Side-chain changes in a minibinder against a VapC family toxin

The target is a type II toxin-antitoxin system VapC family toxin from an unclassified Sphingomonas.

Target sequence: MFYLDASAAVAAIAQEVHSEAMWQWLDEHAVDPILCSGWTGTEVASALSIKVRTGAYSMEDRVVAWNNWRRLRDASLADIAVIPEHFETATRFLDRPDLGLRAGDALHIAIAESGGLRLVTFDTQMADAALQLGVPVEAL

Starting binder sequence: MKKDYKKYSAEENLDEIIKILFELLEAKKEGKDLEEKIEEYFKIKIQFLKKLIKNPELEYLDETFAEVYNSPEMKEIREELKKYLRR

In silico complex, binder last:
Amino acid sequence: MFYLDASAAVAAIAQEVHSEAMWQWLDEHAVDPILCSGWTGTEVASALSIKVRTGAYSMEDRVVAWNNWRRLRDASLADIAVIPEHFETATRFLDRPDLGLRAGDALHIAIAESGGLRLVTFDTQMADAALQLGVPVEAL
Amino acid sequence: MKKDYKKYSAEENLDEIIKILFELLEAKKEGKDLEEKIEEYFKIKIQFLKKLIKNPELEYLDETFAEVYNSPEMKEIREELKKYLRR
Repeated sequence: MFYLDASAAVAAIAQEVHSEAMWQWLDEHAVDPILCSGWTGTEVASALSIKVRTGAYSMEDRVVAWNNWRRLRDASLADIAVIPEHFETATRFLDRPDLGLRAGDALHIAIAESGGLRLVTFDTQMADAALQLGVPVEAL
Repeated sequence: MKKDYKKYSAEENLDEIIKILFELLEAKKEGKDLEEKIEEYFKIKIQFLKKLIKNPELEYLDETFAEVYNSPEMKEIREELKKYLRR
């Protein structure tokens, strides 16, 4: 079973450098359980907001990408609930400053760990930290 | 041997999705195992979704899908499909 972070989600819904690899991966796992969380959705919204603010996207581009996220989520993803224990675990992961984790990345790894899920991400720093924490990472 | 849904148009993917939704409905009424058809549904659905994402002008096809999928008669099939995603 797999868990998507925001970088994987954005690659699926927008046309960018990782999009071809992400769509190939989705094709190969069409019948496999793929999970996301409310945190994934919040970070997708944040990433799209940043693209507008930096001039990479128009407001219309953001609406289209957000609709694509809703379609992907509703058609192909299951939701894993974010619970208080995930924040406690993420805080514990952040006790290791050597991992270079940001709080949001630690939360994704904590969610994946709690479900025994394989993390799907294009963020190499998050991937490296997850592996050091014993959380498996999908090769993309 | 098996269908290559990547080579289908978005319209052809949609036609097959709708066909499978009704076949699932009939199989459910007959008490048949749904798993193989559910797997086929998801293989086609991901191809349809990918074409919609790449071609935003095809949104009218998603409206057609939504009309069938969200109909009251498909309620139990929607539940089965969501259950499969969470398995």

All structures and effects on binding described here are inferred by computation, and none has been measured.

With K45I, in helix 2 of the binder, predicted affinity falls sharply. The original lysine rests against target Ala75, but the variant cannot be placed reliably on the target, so its contacts offer no explanation. The starting design remains the incumbent, the best so far and the basis for further changes.

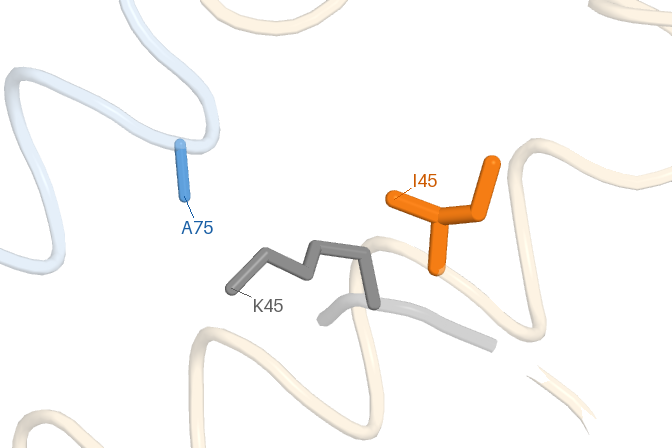
K45I, overlaid on the starting pose near target Ala75, with the old side chain gray, the new one orange and target residues blue. Here and below, any dashes link polar atoms that lie close in one sampled model; the text counts only contacts that most of the models share.

E39M+D62Y+Y84T is expected to reduce affinity. Binder Met39 preserves the contact with target Val31, while binder Thr84 loses the tyrosine's faint one. In binder helix 3, Tyr62 lies against target Arg71, where aspartate forms a salt bridge. Losing that charge pair is a plausible cost, although it is not tested alone.

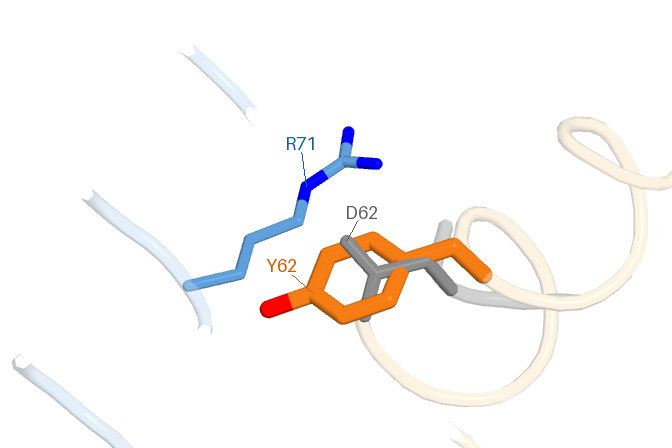
D62Y beside target Arg71.

N70Y leaves predicted affinity about where it is. Binder Asn70, in helix 3, has no stable partner, and the tyrosine only grazes target Asp74, apparently too little to matter in this design.

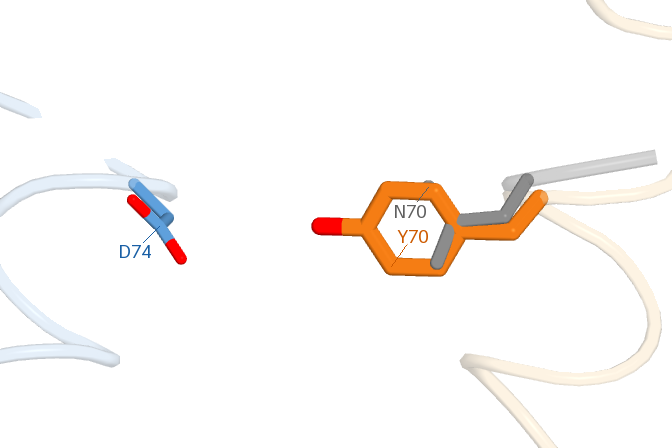
N70Y beside target Asp74.

For I46L+Q47E+D62I, predicted affinity falls. Binder Leu46 fits more closely against target Trp23, Leu26 and Ala30, but two polar interactions disappear. Binder Glu47 puts a negative charge near target Asp27 in place of a hydrogen bond, and binder Ile62 cannot form the salt bridge to target Arg71. These costs probably outweigh the added packing.

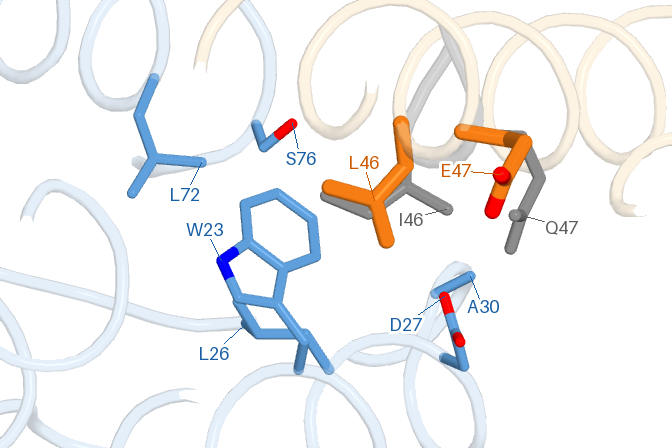
I46L and Q47E among target Trp23, Leu26, Asp27 and Ala30.

The variant K6E+K43G+K54N lowers predicted affinity. Target Asp27 loses its salt bridges to binder Lys6 and Lys50, and glycine at binder position 43 removes the side chain lying on target Val31. A new hydrogen bond from binder Asn54 to target Gln15 and contact between binder Ile46 and target Ala30 seem insufficient compensation.

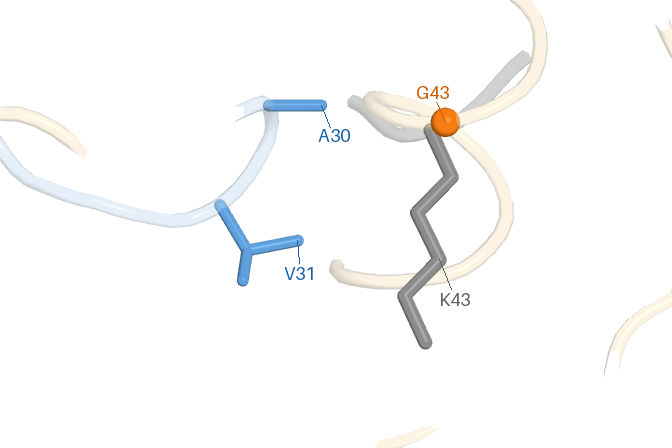
K43G near target Ala30 and Val31.

Y84W, in binder helix 4, makes no appreciable difference to predicted affinity. Both rings merely brush target Val31, so the larger one seems to add little to the interface.

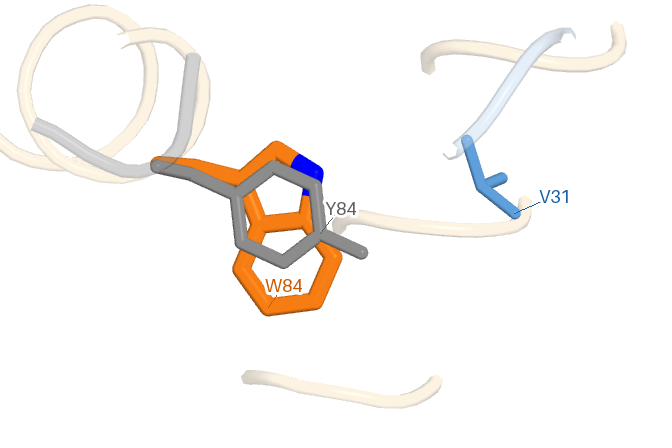
Y84W beside target Val31.

Under L85M, predicted affinity holds steady. The methionine extends the binder's contact from target Ser76 to Leu77, and binder Ile46 meets target Ala30, but the salt bridge from binder Lys50 to target Asp27 is lost. These effects may cancel.

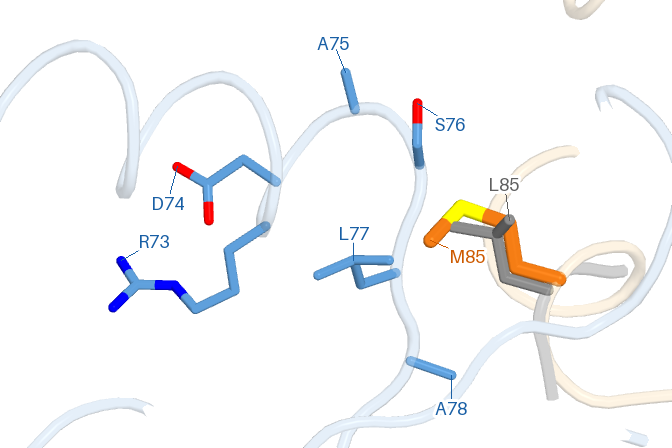
L85M along target residues Arg73 to Ala78.

K43Y+L85I+R86Q is expected to reduce affinity. Binder Tyr43 covers target Ala30 as well as Val31, while binder Ile85 and Gln86 both settle on target Ala78. Position 85 thereby leaves target Ser76, which may matter, but the contacts do not clearly explain the decline.

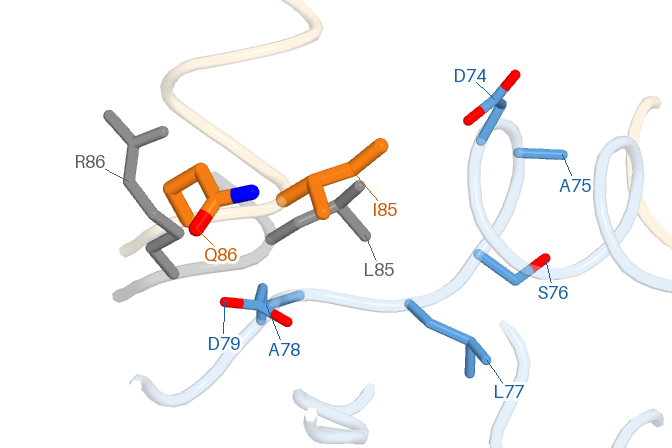
L85I and R86Q along target residues Asp74 to Asp79.

The charge reversal E59K has essentially no effect on predicted affinity. Binder Glu59 forms a salt bridge with target Arg71, which the lysine scarcely reaches. This pairing thus appears dispensable, perhaps because binder Asp62 also pairs with that arginine.

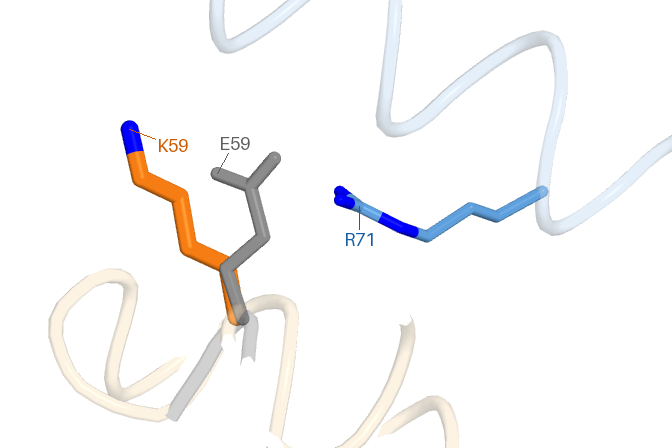
E59K beside target Arg71.

L52F, in binder helix 2, is expected to reduce affinity. The leucine makes only glancing contact with target Arg71, and the phenylalanine finds no lasting partner, although binder Phe42 now meets target Ala75. These small differences leave the decline unexplained.

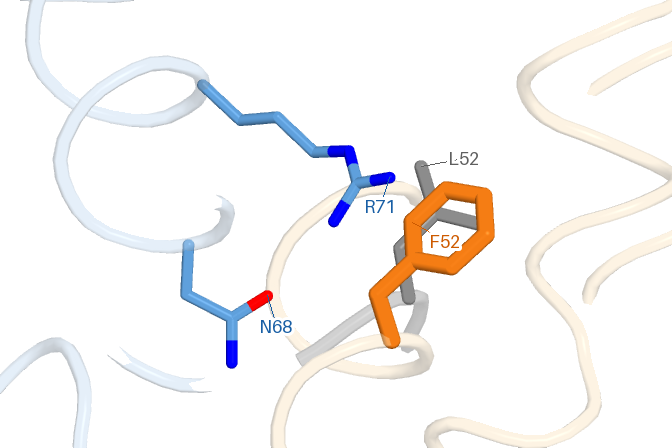
L52F near target Asn68 and Arg71.

With E59Q+Y84R+L85K, predicted affinity rises, and this variant becomes the incumbent. Binder Gln59 trades the salt bridge for hydrogen bonds to target Asn68 and Arg71. Binder Arg84 bonds to the backbone of target Val31, as binder Arg87 ceases to. Binder Lys85 stays against target Ser76 and adds hydrogen bonds to the backbone of target Asp74 and Leu77. Long basic side chains suit exposed carbonyl oxygens, though no single change can be credited.

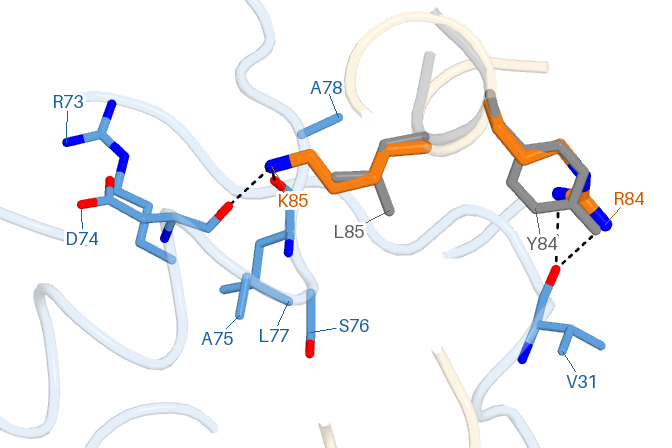
L85K and Y84R with target Val31 and Arg73 to Ala78.

Q47E+I53L+Q59I brings a large fall in predicted affinity against the new incumbent. Binder Glu47 again faces the like charge of target Asp27. Binder Leu53 keeps target Trp23 and Asn68 but loses Ile13, and binder Ile59 cannot hydrogen bond to target Asn68 or Arg71. Binder Ile46 also parts from target Leu26, so several losses probably accumulate.

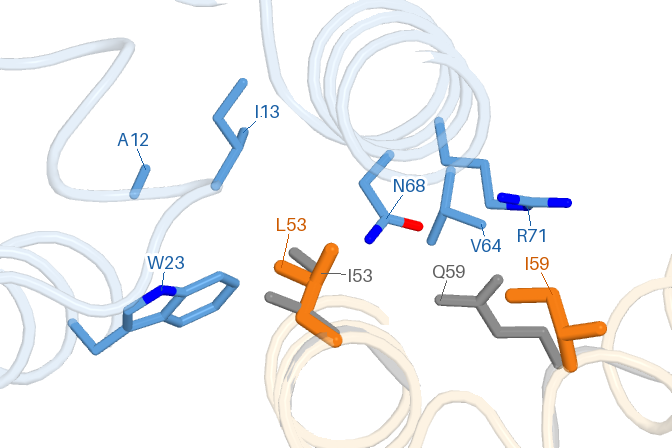
I53L and Q59I among target Ile13, Trp23, Asn68 and Arg71.

K45F is expected to enhance affinity and joins the incumbent. Where the lysine rests on target Ala75 alone, the phenylalanine spans target Arg71, Ala75 and Ser76. Binder Tyr41 gains a hydrogen bond to the backbone of target Ala75, and binder Phe42 and Ile53 reach target Ser76 and Ala14, respectively. In exchange, binder Gln59 releases target Arg71, and binder Lys85 loses its bond to target Asp74. Since isoleucine at position 45 fares so poorly in the starting design, the benefit probably reflects the ring's reach and flat shape more than hydrophobicity alone.

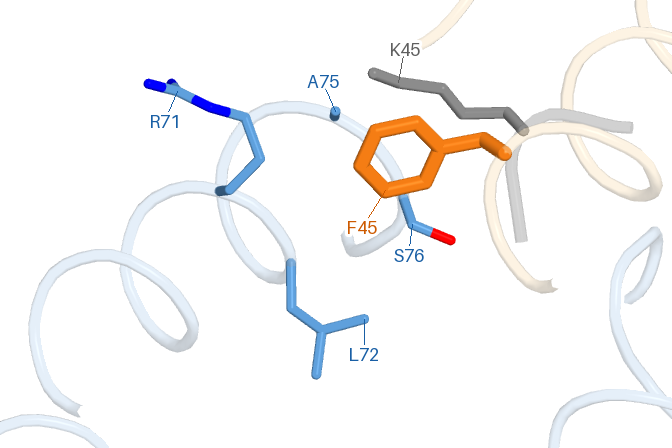
K45F with target Arg71, Leu72, Ala75 and Ser76.

Following Y69R, in binder helix 3, predicted affinity falls. The tyrosine donates a hydrogen bond to the backbone of target Asp74 and lies on Ala75, whereas the arginine only skims Asp74. Binder Tyr41, Phe42 and Phe45 also lose contacts with target Ala75 or Ser76, suggesting that the aromatic residues support one another. Renewed backbone hydrogen bonds from binder Lys85 appear unable to make up the loss.

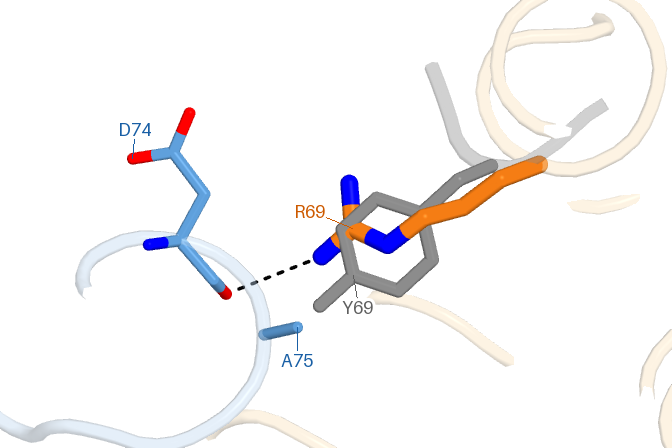
Y69R beside target Asp74 and Ala75.

I46M+K82R+R86F is expected to reduce affinity greatly. Binder Met46 reaches target Leu72 as well as Leu26, and binder Phe86 settles on target Ala78. However, binder Lys82 lies on target Asp74 and bonds to the backbone of Arg73 and Leu77, and arginine keeps none of this despite its equal charge. Binder Tyr41 and Phe42 lose their contacts too, while binder Lys50 replaces Lys6 as the partner of target Asp27. Position 82 is a plausible source of the decline, but it is not varied alone.

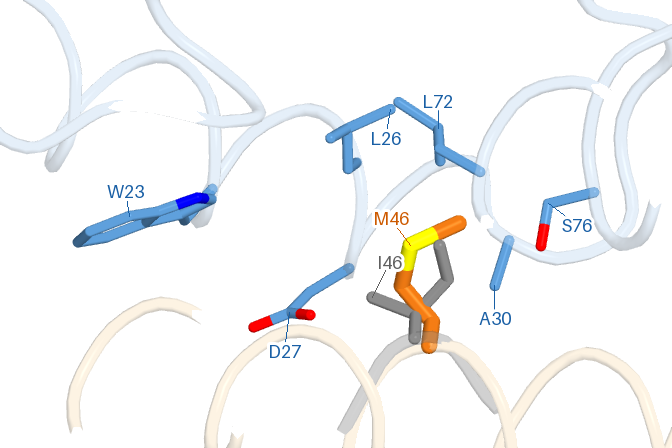
I46M among target Trp23, Leu26, Ala30 and Leu72.

When N70Y is made in the present incumbent, predicted affinity rises, and the change is kept. The asparagine hardly reaches target Arg71, but the tyrosine lies against both target Arg71 and Asp74 and hydrogen bonds to each. Binder Arg87 also meets target Pro33. The same change is neutral in the starting design, so the intervening changes presumably position the ring to engage these residues.

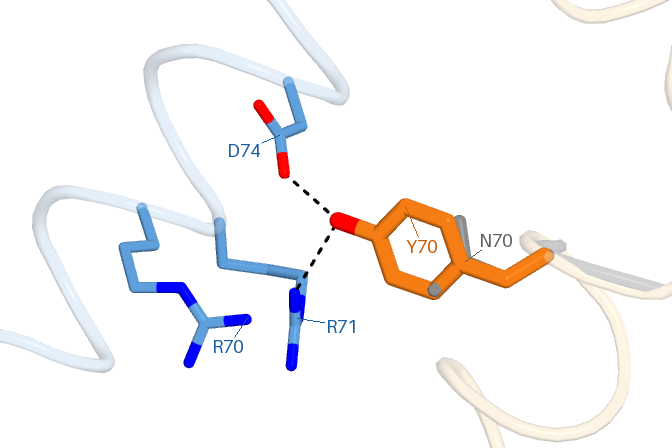
N70Y with target Arg70, Arg71 and Asp74.

For F45Y+L49V+Y69G, predicted affinity falls steeply, and the binder shifts on the target. Binder Tyr45 touches target Asp74 and Ala75 but no longer Arg71 or Ser76, and binder Val49 leaves target Leu72 for Arg71 and Ala75. Binder Gly69 loses both of the tyrosine's contacts and may also weaken helix 3. Binder Glu39, Tyr41 and Phe42 lose their partners, which new links from binder Gln59 and Asp62 to target Arg71 and Arg70 apparently cannot offset.

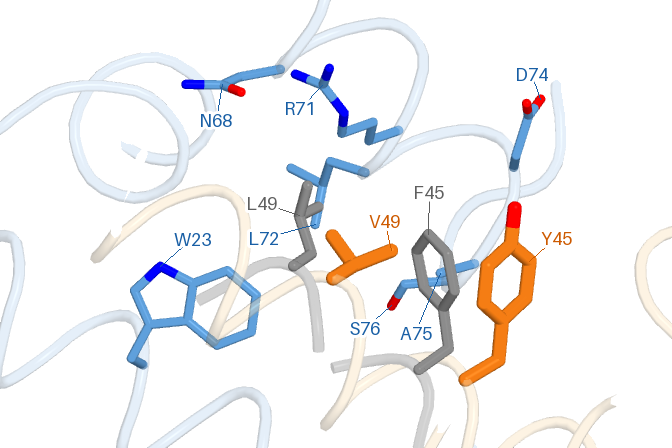
L49V and F45Y among target Arg71, Leu72, Asp74, Ala75 and Ser76.

The best design overall carries K45F+E59Q+N70Y+Y84R+L85K. Its predicted affinity is far above that of the starting design, and its interface is modelled with confidence.

Final binder sequence: MKKDYKKYSAEENLDEIIKILFELLEAKKEGKDLEEKIEEYFKIFIQFLKKLIKNPELQYLDETFAEVYYSPEMKEIREELKKRKRR

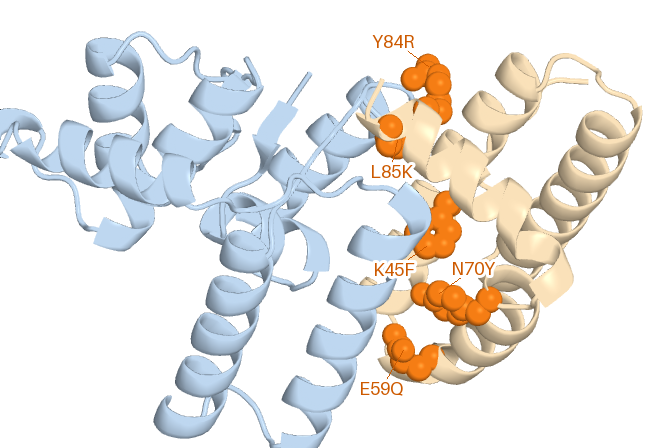
The final complex, with the target pale blue, the binder pale orange and the side chains that differ from the start as orange spheres.

Against this target, the predictions favor aromatic side chains over the helical stretch from target Arg71 to Ser76. Single changes support binder Phe45, Tyr69 and Tyr70, the last only in the later background, and binder Tyr41, Phe42 and Phe65 complete the group. Aliphatic residues at binder positions 46, 49 and 53 cover target Leu26, Leu72, Ile13 and Trp23. Around these, the preferred contacts are polar: binder Gln47 with target Asp27, binder Gln59 with target Asn67 and Asn68, and binder Asp62 with target Arg71, while binder Lys82, Arg84 and Lys85 donate hydrogen bonds to the target backbone.

The predictions disfavor isoleucine at binder position 45, phenylalanine at 52 and loss of the tyrosine at 69. Less certainly, because the evidence comes from combined changes, they also argue against placing acidic residues near target Asp27, removing the charge of binder Asp62 and replacing binder Lys82, even with arginine.